Target, a polyketide cyclase from a Paracoccaceae bacterium: MCSDFTSIRQNYDRALVAELPGGRTAYSYDGIDEFWMGLRASFPNAKFEVHHTIGLDEKMLSPRSAIRWSLSGKHDGLGAFGKPTGADVYIMGISHAEFGPRGIRREFTVFDEVAIWKQILLHSGEV

Starting binder, a nanobody (VHH): QVQLQESGGGLVQPGGSLRLSCAASGTTLSLFALGWYRQAPGKERELVASIAFGVFPDYAESVEGRFTISRDNVKNTLYLQMNSLKPEDTAMYYCRDERRGSWGQGTQVTVSS

The site combined a helical stretch of the target, including Asp33, Trp36, Leu39 and Arg40, with strands carrying Phe48, Ile67, Ser95 and Phe99. The nanobody initially met it through Phe32 in CDR1, Ala52, Phe53, Val55 and Phe56 in CDR2, Arg99 in CDR3 and Asn73 in the framework. Numbering is sequential along each chain. All structures and effects on binding were computed, and none was measured.

## Round 1: P57L

The CDR2 replacement P57L was predicted to be neutral. Pro57 had only grazed the target's Arg40, and leucine made no persistent contact, although the binder shifted somewhat. The starting design remained the current lead.

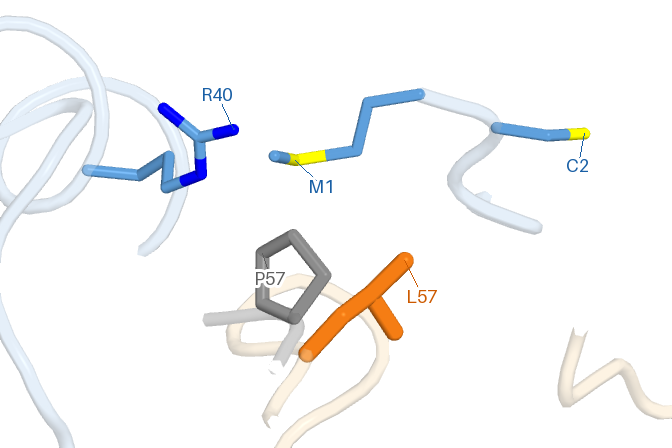
P57L near target Met1, Cys2 and Arg40, with the old side chain gray, the new one orange and target residues blue. Only one of the repeated predictions is pictured each time, with dashes for its possible hydrogen bonds; the text follows the consensus of the predictions, so the two can differ.

## Round 2: D58N and R99L

Together, D58N in CDR2 and R99L in CDR3 were predicted to stabilize the complex. Asp58 had lacked a lasting contact, whereas Asn58 lay against the target's Lys47 and hydrogen-bonded to the Phe48 backbone. Leu99 kept arginine's contact with target Phe99, added Ser65, Ala66 and Ala97, and formed a backbone hydrogen bond to Ser65.

An amide can donate a hydrogen bond where a carboxylate cannot, and leucine suits a largely nonpolar patch, so either replacement could have helped. Both were carried forward.

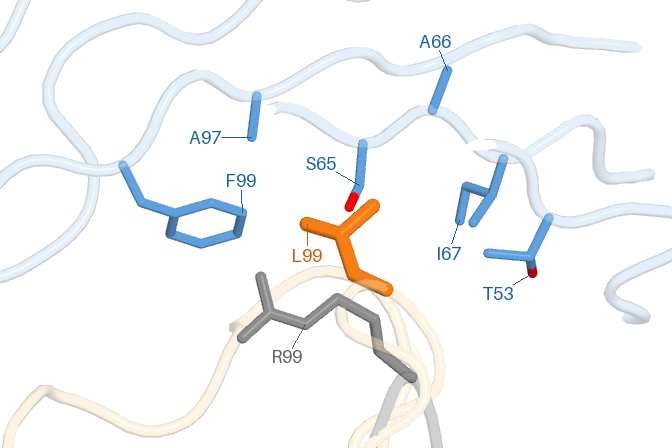
R99L with target Thr53, Ser65, Ala66, Ile67, Ala97 and Phe99.

## Round 3: P57I

P57I was predicted to be beneficial and joined the current lead. Neither proline nor isoleucine consistently touched the target, so the contacts did not explain the gain. An effect on CDR2 conformation was possible, though leucine had been neutral here in the earlier background.

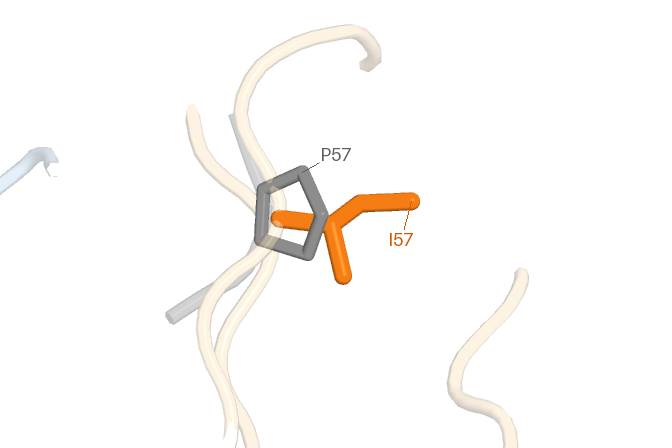
P57I, with no target residue close enough to be drawn.

## Round 4: V55A

Shortening a CDR2 side chain with V55A was predicted to destabilize the complex severely. Val55 had rested on the target's Trp36, Met37 and Arg40, with a backbone hydrogen bond to Arg40. Alanine retained only the packing against Arg40, while binder Phe53 lost target Trp69 and binder Phe56 lost target Ala46. Valine's branched side chain probably covered the helix surface in a way that a methyl group could not, and it was retained.

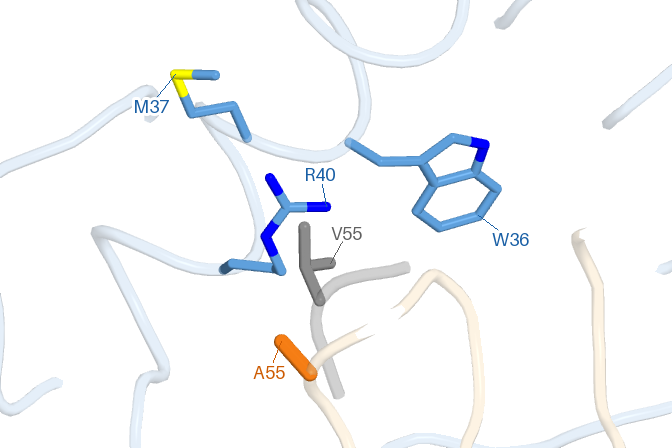
V55A beside target Trp36, Met37 and Arg40.

## Round 5: A33V

In CDR1, A33V was predicted to be deleterious. Ala33 had touched the target's Phe48, but Val33 met Thr53 and Phe99 instead, with the binder in a different orientation. This suggested that the original arrangement had little room for a larger residue. Alanine stayed.

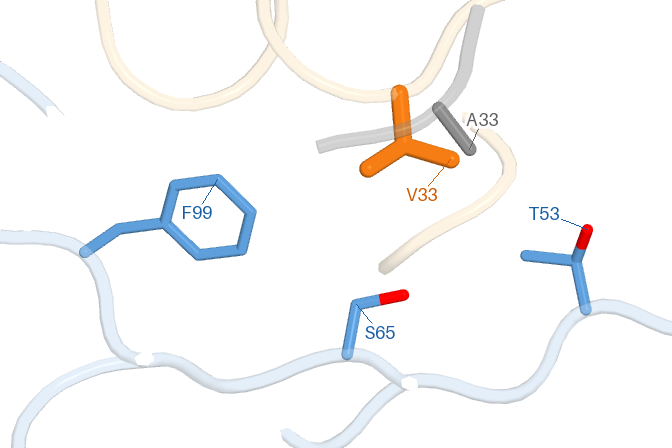
A33V with target Thr53, Ser65 and Phe99, the old binder laid onto the new pose.

## Round 6: F32L

The prediction for F32L, also in CDR1, was neutral. Phe32 had spread across the target's Ile67, Ser95, His96, Ala97, Ile104 and Glu107, while leucine merely brushed Ser95 and Glu107. The contacts did not explain why so much packing could be lost at no clear cost. The current lead kept phenylalanine.

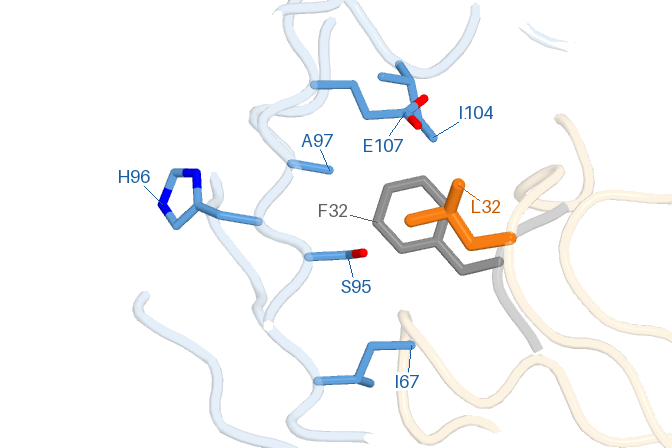
F32L with target Ile67, Ser95, His96, Ala97, Ile104 and Glu107.

## Round 7: T27N

T27N was predicted to leave stability essentially unchanged. In CDR1, Thr27 had skimmed the target's Pro101 and Gly103, and asparagine added only a faint contact with Arg102, consistent with a peripheral position. Binder Phe53 and Phe56 again lost target Trp69 and Ala46, respectively, so those losses alone probably did not account for the V55A penalty. The replacement was not adopted.

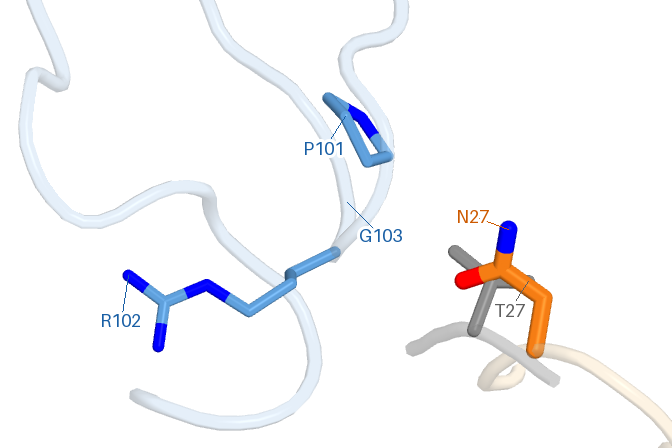
T27N near target Pro101, Arg102 and Gly103.

## Round 8: F53L

A large destabilization was predicted for F53L in CDR2. Phe53 had contacted the target's Trp36, Phe48, Trp69 and Ser95, whereas leucine reached only Trp36 and Phe48. Leucine is hydrophobic too, but probably filled this aromatic environment less well than a broad, flat ring. Phe53 was kept.

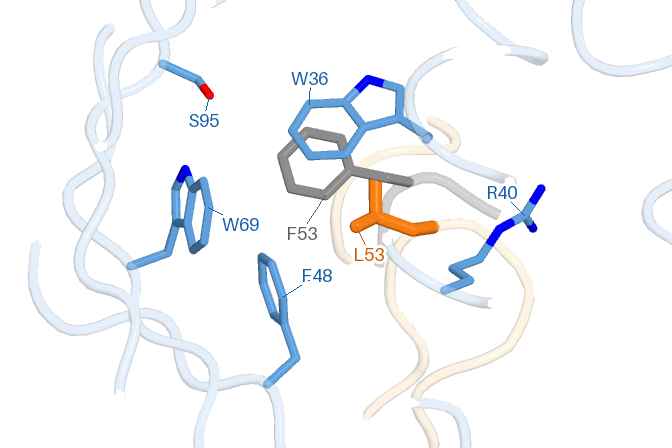
F53L among target Trp36, Arg40, Phe48, Trp69 and Ser95.

## Round 9: F56Q and R100M

Combining F56Q in CDR2 with R100M in CDR3 was predicted to be strongly deleterious. Phe56 had nestled among the target's Trp36, Leu39, Arg40, Ala46 and Leu71, and Arg100 had lain against target Phe99. The variant could not be placed reliably, so its contacts were unknown. A polar amide in a mostly hydrophobic pocket was a plausible cause, but the replacements were not separated, and both were dropped.

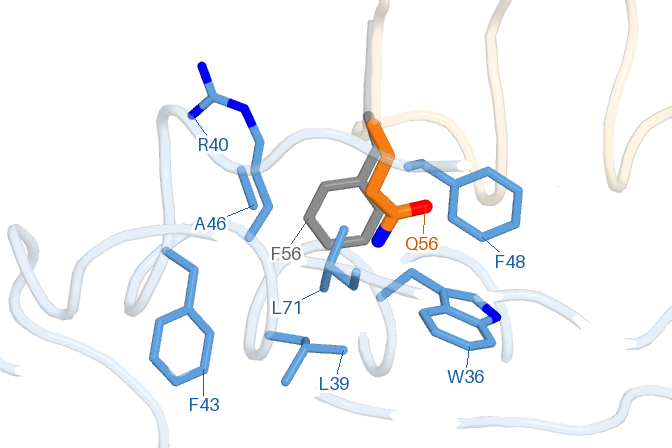
F56Q with target Trp36, Leu39, Arg40, Phe43, Ala46, Phe48 and Leu71, the variant laid onto the earlier design's pose.

## Round 10: T27V and F56D

T27V with F56D was predicted to destabilize the complex greatly. No dependable binding geometry emerged, and the current lead stood. Binder Thr27 had made only glancing contacts and had tolerated asparagine, so suspicion fell mainly on position 56, where aspartate would remove the ring and bring a charge into nonpolar surroundings. A contribution from valine could not be excluded.

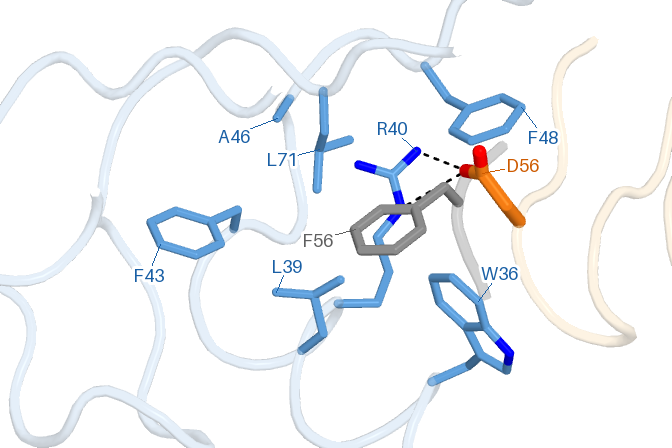
F56D with target Trp36, Leu39, Arg40, Phe43, Ala46, Phe48 and Leu71.

## Round 11: F56D and N58D

The pair F56D and N58D was predicted to be highly deleterious. Again the binder's placement was uncertain. Besides removing the Phe56 ring, the pair gave up the amide of Asn58, which had hydrogen-bonded to the target's Phe48 backbone. The nearby positive charges of target Arg40 and Lys47 apparently did not compensate, and neither aspartate was kept.

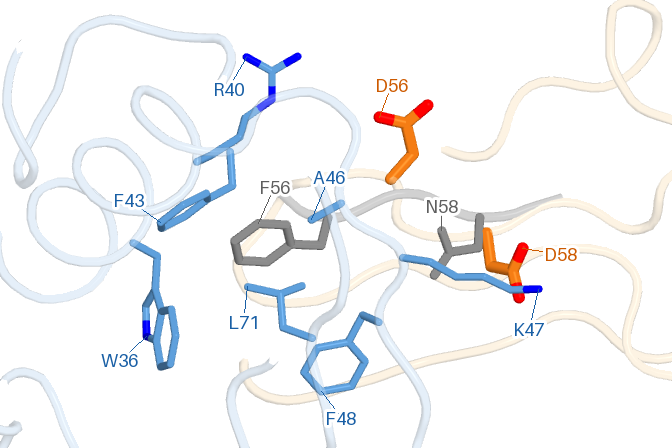
F56D and N58D with target Trp36, Arg40, Phe43, Ala46, Lys47, Phe48 and Leu71, the variant laid onto the earlier design's pose.

## Round 12: L99M

In CDR3, L99M was predicted to be neutral. Methionine preserved leucine's backbone hydrogen bond to target Ser65 and its packing with Ser65, Ala66, Ile67, Ala97 and Phe99, and also reached Ser95 and His96. Either nonpolar side chain seemed adequate, and the extra reach brought no clear benefit. Leucine remained.

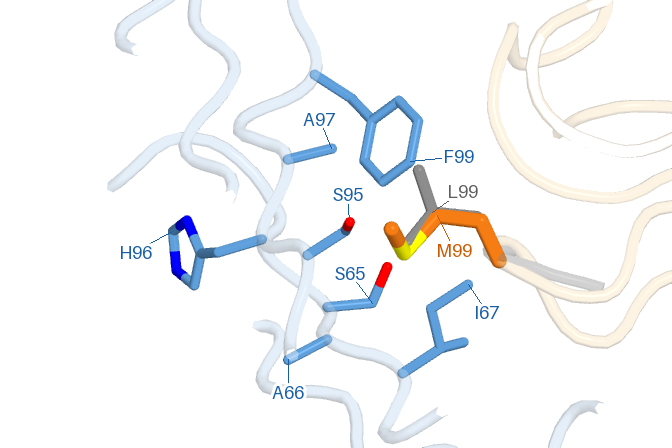
L99M with target Ser65, Ala66, Ile67, Ser95, His96, Ala97 and Phe99.

## Round 13: F56R

On its own, F56R was predicted to destabilize the complex sharply, and it was discarded. The model gave no trustworthy arrangement for this variant. Arginine would put a positive charge near the target's Arg40 and replace the ring that had lain against Trp36, Leu39 and Leu71. Since the glutamine and aspartate variants had fared similarly, loss of hydrophobic packing was the simplest shared explanation.

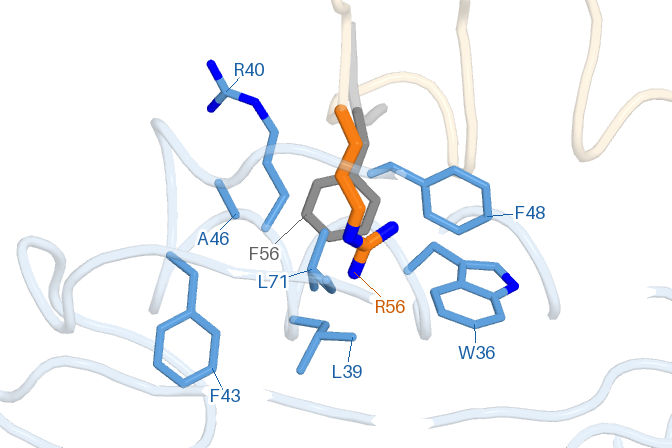
F56R with target Trp36, Leu39, Arg40, Phe43, Ala46, Phe48 and Leu71, the variant laid onto the earlier design's pose.

## Round 14: A52M

The CDR2 replacement A52M was predicted to be deleterious. Methionine kept alanine's contact with target Phe48 and added Val50. Elsewhere, binder Asn58 gained packing with Phe48 and Asn73 with target Ile8, while Phe56 lost Ala46. These contacts did not explain the decline, though the longer side chain may have crowded a close fit. Ala52 was retained.

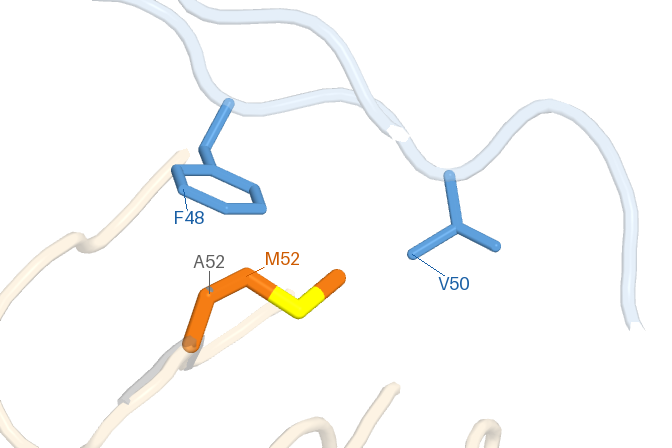
A52M beside target Phe48 and Val50.

## Round 15: F53I

F53I was predicted to be severely deleterious. Like leucine, isoleucine touched the target's Trp36 and Phe48 but missed Trp69 and Ser95. The binder also shifted, and its Phe56 lost target Ala46. A similar result with both aliphatic residues strengthened the inference that ring size and shape mattered, and the current lead was unchanged.

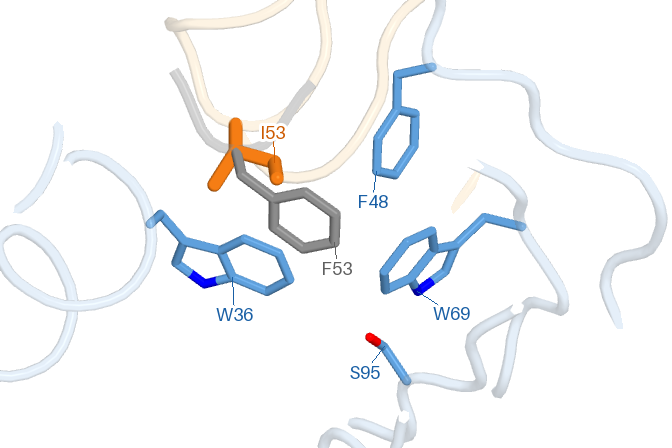
F53I among target Trp36, Phe48, Trp69 and Ser95.

## Round 16: L31Y

L31Y in CDR1 was predicted to stabilize the complex and was adopted. Leu31 had contacted only the target's Tyr29. Tyrosine also lay against Ile8, Ile32, Asp33 and Trp36 and hydrogen-bonded to Asp33, so a ring with a polar tip appeared to suit this mixed helical surface.

The binder shifted, allowing its Thr28 and Leu29 to hydrogen-bond to target Asn11, and its Asn73 to Ser7. Those gains may have helped offset the contacts that binder Phe32, Phe53 and Phe56 lost with target Ala97, Trp69 and Ala46, respectively.

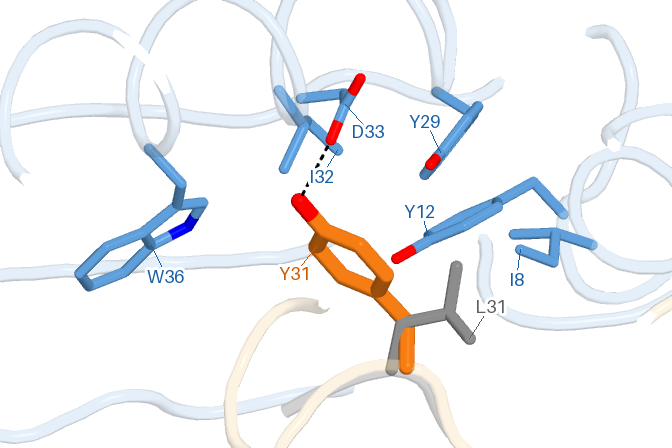
L31Y with target Ile8, Tyr12, Tyr29, Ile32, Asp33 and Trp36.

## The resulting design

The best design carried L31Y, P57I, D58N and R99L. Its complex was modelled with confidence and predicted to be much more stable than the starting one.

Final sequence: QVQLQESGGGLVQPGGSLRLSCAASGTTLSYFALGWYRQAPGKERELVASIAFGVFINYAESVEGRFTISRDNVKNTLYLQMNSLKPEDTAMYYCRDELRGSWGQGTQVTVSS

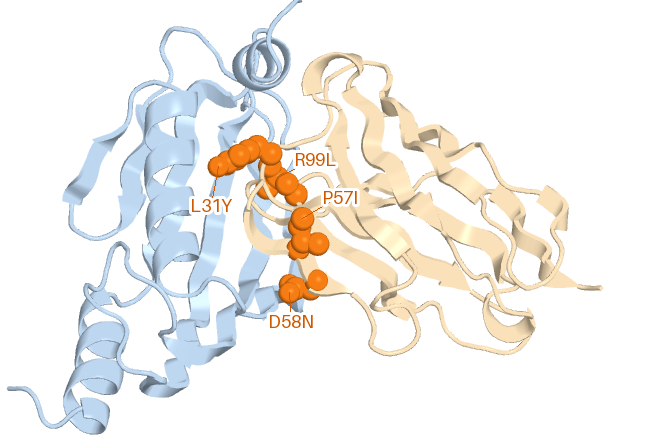
The whole final complex, with the target pale blue, the binder pale orange and side chains that differ from the start as orange spheres.

## What the target wants from a binder

The predictions favored a hydrophobic CDR2 core around the target's Trp36 and Phe48: phenylalanine at binder positions 53 and 56, with valine at 55 against the helix. Tyrosine at 31 extended that core and bonded to target Asp33. Asparagine at 58 and leucine at 99, favored as a pair, engaged the target's strands, and methionine served about equally at 99. Isoleucine was favored over proline at 57 without a direct contact, while positions 27 and 32 tolerated asparagine and leucine, respectively.

The predictions argued against polar or charged residues at binder position 56, leucine or isoleucine at 53, shrinking Val55, and enlarging Ala33 or Ala52. Additional contacts alone did not ensure a predicted gain, and the fit of each side chain to its surroundings appeared to matter more.